The target is a DUF1858 domain-containing protein from a Marinimicrobia bacterium.

Target sequence: MDLSPEITIEELVERYPELVGPLSEEGIVCLVCGEPTWGTLRDKIEEKGLDVGRIMMKLKQYLRESRGKI

Starting nanobody, numbered sequentially along the chain: EVQLVESGGGLVQPGGSLRLSCAASGSIYSIRGPAWYRQAPGKGRELVAGIEAEDRLIYADSVKGRFTISRDNAKNTLYLQMNSLRPEDTAVYYCAFRIRLIGGTRPTTYWGQGTLVTVSS

Co-folded model of the target and the binder:
Amino acid sequence: MDLSPEITIEELVERYPELVGPLSEEGIVCLVCGEPTWGTLRDKIEEKGLDVGRIMMKLKQYLRESRGKI
Amino acid sequence: EVQLVESGGGLVQPGGSLRLSCAASGSIYSIRGPAWYRQAPGKGRELVAGIEAEDRLIYADSVKGRFTISRDNAKNTLYLQMNSLRPEDTAVYYCAFRIRLIGGTRPTTYWGQGTLVTVSS
Repeated sequence: MDLSPEITIEELVERYPELVGPLSEEGIVCLVCGEPTWGTLRDKIEEKGLDVGRIMMKLKQYLRESRGKI
Repeated sequence: EVQLVESGGGLVQPGGSLRLSCAASGSIYSIRGPAWYRQAPGKGRELVAGIEAEDRLIYADSVKGRFTISRDNAKNTLYLQMNSLRPEDTAVYYCAFRIRLIGGTRPTTYWGQGTLVTVSS
């Protein structure tokens, strides 16, 4: 699945591991005891009271920069 | 191979109760934890309840106090007891198991086919 708020944290960590850091900066923990937590990205963003649109823009920008123009 | 089978969905009036079950079978070496998700028409899938490491339970705020997740490890079966049901609980409910297969090296998440819960008067 492409990056979207509906992605599970497990799939996010598997397919976009570079996003774990930026999410942690926002207080969103993806790994607990070395394993992905349950929930979707939307679940975790809303649980923290954060704006889904803002977080998605940050993550997409970060992904573009870390993966270059490819 | 792993097969997950959900059951227990159906039509219920507001304030009613349902108990969902999800049984895992196949080449299972171990199960690292299960969860329930749901998806209402026109909405994204959302976590309902999960069992994480060290048997820590997590619940969506919208279901806390009404829903209870539990499991029977001897039967590889996951349950969701749903009480005080509301129309907004109407959705297809999916179980998920994080399963390490016999001969495998790491757990992978497997999903059930879904069971429909309709809460309507």

All structures and binding effects here come from a prediction model, not from laboratory measurement.

What does E54N, in the binder's CDR2, do to the starting design?

Prediction: The design is expected to be a stronger binder and becomes the running best. E54 only grazes target C33, whereas N54 packs against target V32. The binder's E52 also gains packing on target V32, and its A53 on target E35, although E52 loses a hydrogen bond to the backbone of target W38. A shorter, neutral side chain plausibly sits more easily beside this hydrophobic spot on an acidic target.

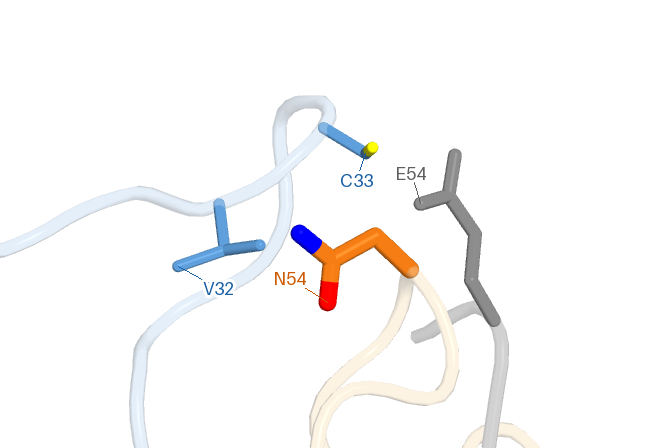
E54N beside target V32 and C33, with the old side chain gray, the new one orange and target residues blue. These views use one predicted model apiece and draw its polar contacts as dashes; the discussion ignores those that don't recur across predictions.

With N54 in place, how does E52W in CDR2 fare?

Prediction: It is far less likely to bind, by the model. E52 packs on target V32 and T37 and hydrogen-bonds to T37; with tryptophan, no reliable complex emerges. The large ring may neither fit nor replace that polar contact.

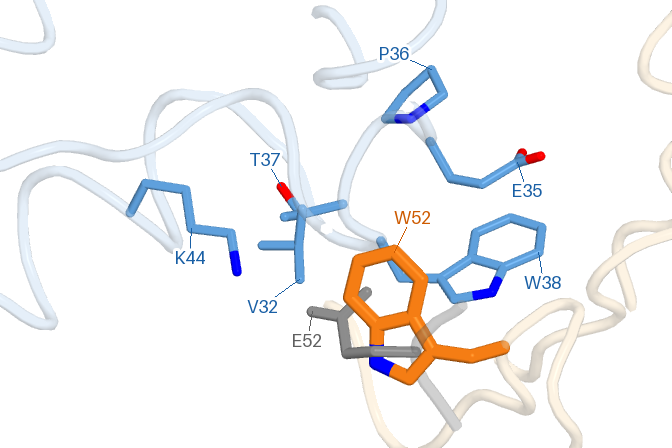
E52W with target V32, T37, W38 and K44.

What follows from R98A in the binder's CDR3?

Prediction: The design underperforms the running best in silico by a wide margin. R98 forms a salt bridge with target E10, hydrogen-bonds to the backbone of target P36 and packs on target W38. A methyl group is presumably too short to take over this work, and the model cannot place the mutant with confidence.

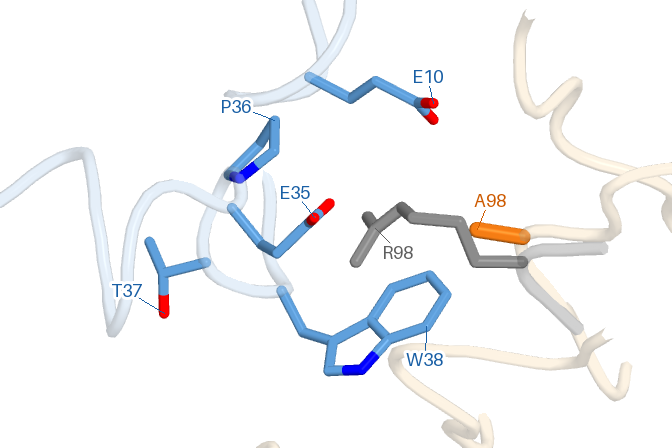
R98A laid onto the earlier pose, with target E10, P36 and W38.

How does the design respond to A96G, also in CDR3?

Prediction: It is predicted to bind more weakly. A96 packs against target W38, which glycine hardly reaches. The binder's W111 picks up contact with that ring, but apparently does not make up for the missing methyl group.

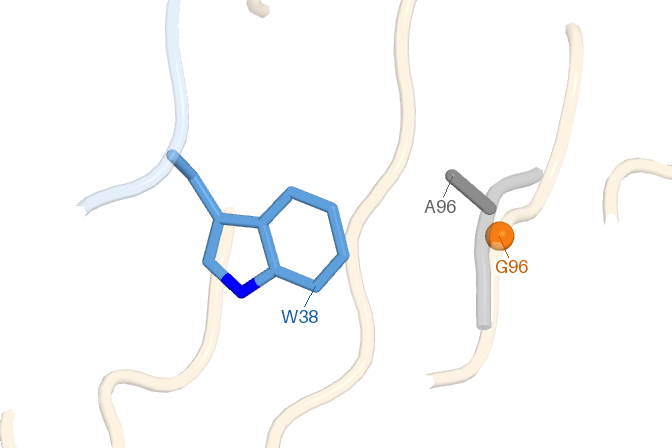
A96G next to target W38.

What is the effect of P34G in the binder's CDR1?

Prediction: A much weaker binder is expected. P34 has only marginal contact with target W38 in the running best, yet glycine leaves the binding mode uncertain. Lost contacts hardly explain this; the flexibility of consecutive glycines at binder positions 33 and 34 might.

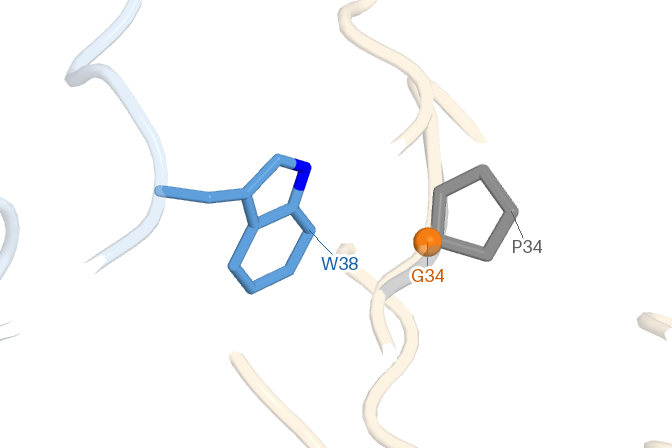
P34G laid onto the earlier pose, with target W38.

Where does I58F, in CDR2, leave the design?

Prediction: By the model, binding becomes much less likely. I58 lies at the fringe of target T37, W38 and K44, and phenylalanine yields no dependable docking. Light contact need not mean spare room, and a rigid ring may crowd this edge.

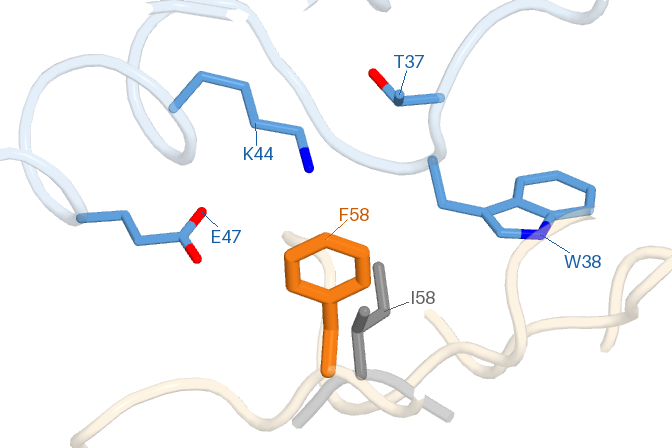
I58F with target T37, W38, K44 and E47.

What happens with T109W in the binder's CDR3?

Prediction: In silico, it heavily underperforms the running best. T109 hydrogen-bonds to target E10 while packing on target W38. The tryptophan design has no trustworthy pose, perhaps because a bulky ring cannot fill both roles in the space a threonine occupies.

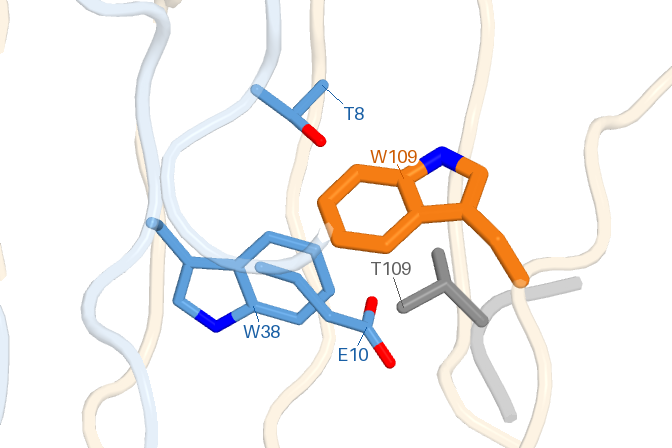
T109W with target T8, E10 and W38.

How does R98K in CDR3 compare with the running best?

Prediction: This design is expected to be a weaker binder. Lysine keeps the hydrogen bond to the backbone of target P36 and the packing on target W38, but loses the salt bridge to target E10. Charge alone seems insufficient: arginine's longer reach and broad guanidinium group probably let it serve E10 and P36 at once.

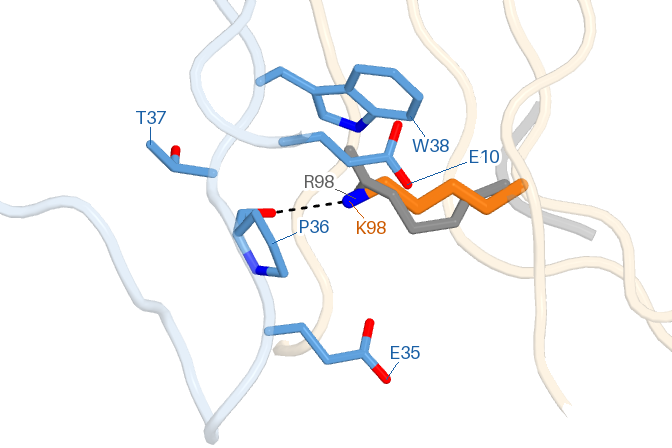
R98K with target E10, P36 and W38.

What does P34S in CDR1 bring?

Prediction: The design is predicted to bind much more tightly and takes over as the running best. Where proline only brushes target W38, S34 makes a backbone hydrogen bond with it, and the binder's R98 gains packing on target P36. The starting design had such a bond even with proline, so the bond may not be the whole explanation. Serine perhaps lets the loop settle without making it as loose as glycine does.

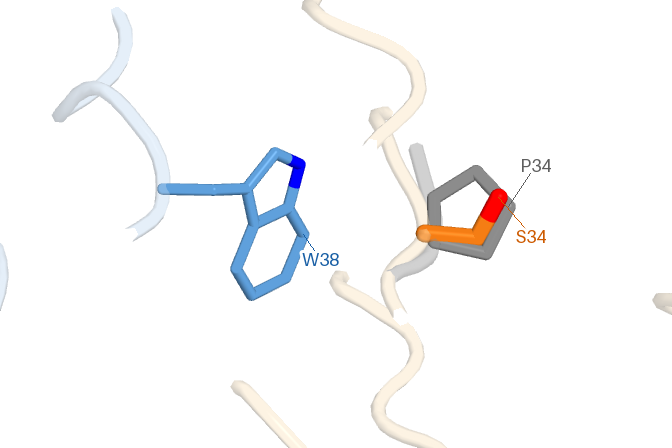
P34S next to target W38.

Now carrying N54 and S34, how does the binder take T109Y in CDR3?

Prediction: It underperforms in silico. Tyrosine packs on target E10 and W38 but gives up threonine's hydrogen bond to E10. The binder's R98 also loses its salt bridge to target E10 and its hydrogen bond and packing with target P36, pairing with target E35 instead. The ring appears to displace the arginine, showing how a mutation can act through a neighbour.

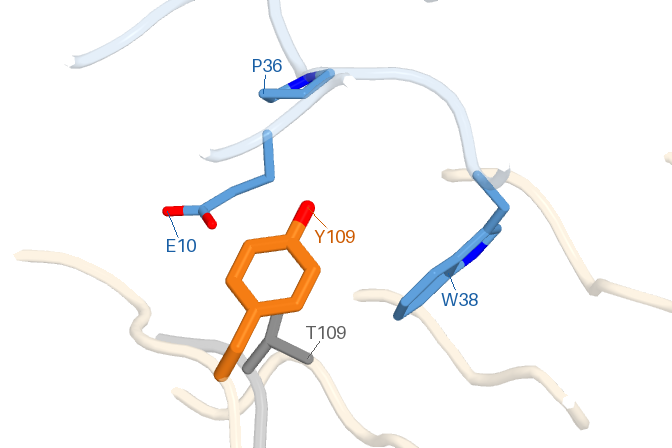
T109Y with target E10, P36 and W38.

What comes of R98I in CDR3?

Prediction: Far weaker binding is predicted. The model finds no convincing arrangement without the arginine's hold on target E10, P36 and W38. Isoleucine offers a hydrophobic surface, but can form neither the salt bridge nor a side-chain hydrogen bond, which probably accounts for the loss.

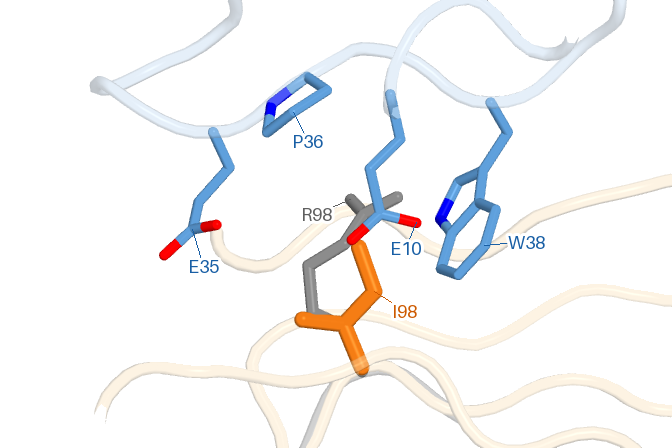
R98I laid onto the earlier pose, with target E10, P36 and W38.

How does G33R in the binder's CDR1 turn out?

Prediction: The design is much less likely to bind, by the model. G33 just skims target W38, and with arginine the complex is no longer confidently predicted. Although a positive charge might seem suited to an acidic target, this position may lack room or need a backbone shape that favors glycine.

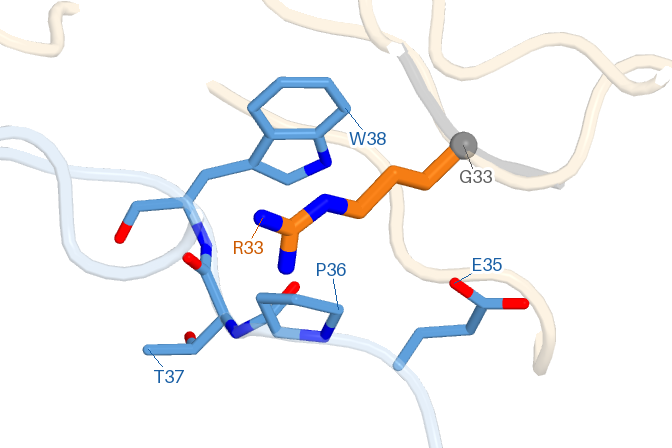
G33R laid onto the earlier pose, with target E35, P36, T37 and W38.

What does the model make of R98Y in CDR3?

Prediction: It expects a far weaker binder. Tyrosine could in principle stack on target W38 and donate a hydrogen bond, yet no credible pose results. Like alanine and isoleucine, it lacks the charge that pairs R98 with target E10. The milder loss with lysine suggests that a long, flexible cation is the nearest substitute.

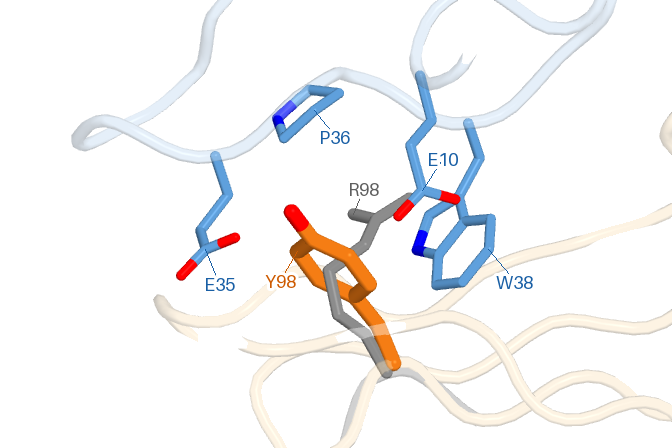
R98Y laid onto the earlier pose, with target E10, E35, P36 and W38.

What changes with F97S in the binder's CDR3?

Prediction: The design outperforms the running best in silico and replaces it. Both phenylalanine and serine make only glancing contact with target W38, and the binder's R98 loses its packing on target P36. The contacts do not explain the gain; an effect on the shape of CDR3 is one possibility.

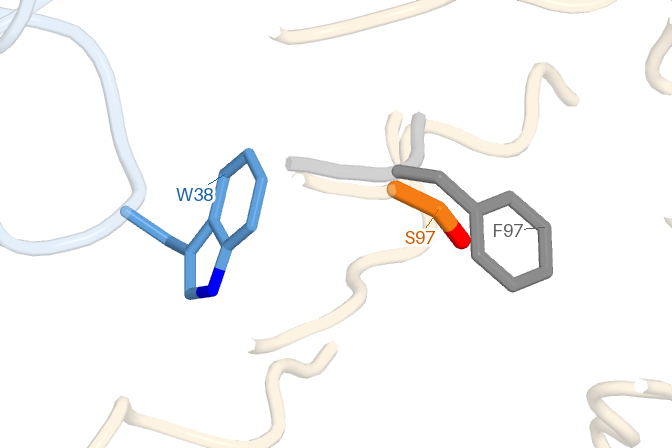
F97S next to target W38.

With N54, S34 and S97 retained, what does S34T in CDR1 do?

Prediction: The mutant is predicted to bind more weakly. Threonine keeps the backbone hydrogen bond to target W38, so the contacts give no clear reason. Its extra methyl group may crowd the site or restrict the backbone.

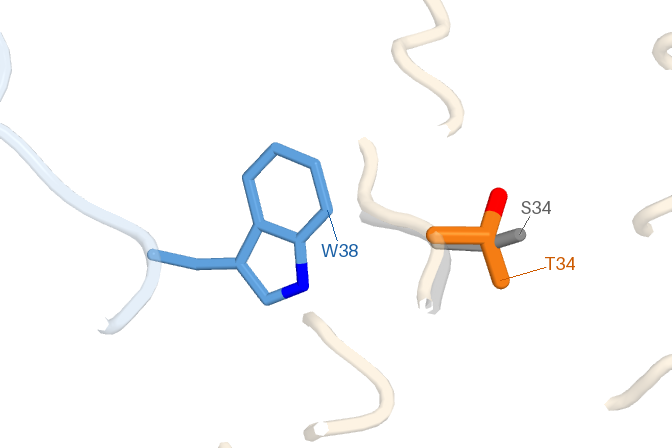
S34T next to target W38.

How does G33R in CDR1 fare in the binder that carries S97?

Prediction: Here too it underperforms badly in silico. G33 still lies at the edge of target W38, and arginine again leaves the model unsure how the proteins meet. The same result in both backgrounds suggests a local constraint.

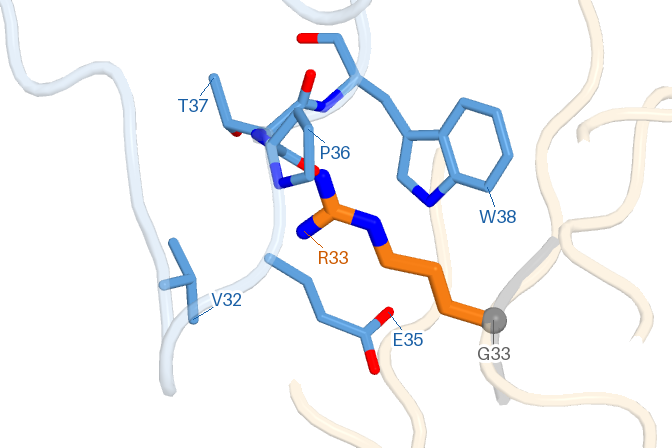
G33R laid onto the earlier pose, with target V32, E35, P36, T37 and W38.

The best design overall carries E54N, P34S and F97S. Its interface is confidently modelled, and it is predicted to bind much more tightly than the starting design.

Final sequence: EVQLVESGGGLVQPGGSLRLSCAASGSIYSIRGSAWYRQAPGKGRELVAGIEANDRLIYADSVKGRFTISRDNAKNTLYLQMNSLRPEDTAVYYCASRIRLIGGTRPTTYWGQGTLVTVSS

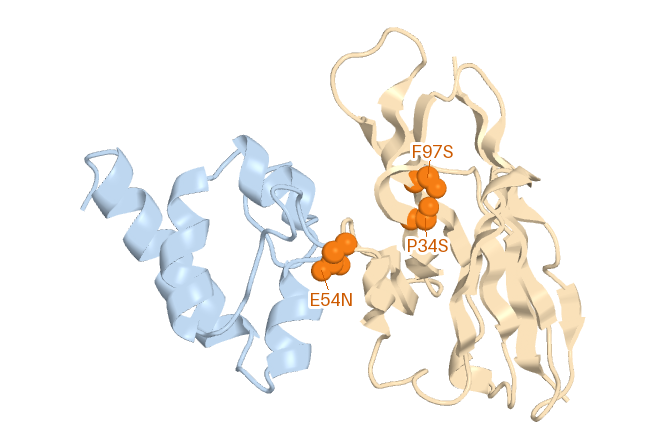
The final complex, with the target pale blue, the binder pale orange and the side chains that differ from the start as orange spheres.

The predictions favor a binder built around target W38 and its loop. The binder's A35, Y37, L47, A96, R98 and T109 pack on that tryptophan, while S34 and I51 make backbone hydrogen bonds with it. Binder Y37 also bonds to the backbone of target G39, L47 makes a backbone hydrogen bond with target D43, and R32 forms a salt bridge with target E35, though none of these was varied.

Among the side chains tried, the model prefers arginine at binder position 98 to link target E10 and P36, with a small polar threonine at 109 sharing E10. It favors glutamate at 52 against target T37, neutral asparagine at 54 against target V32 and C33, alanine at 96, glycine at 33, and serine at 34 and 97. It disfavors replacing R98, even with lysine, and putting aromatic rings at 52, 58 or 109, arginine at 33, glycine at 34 or 96, or threonine at 34.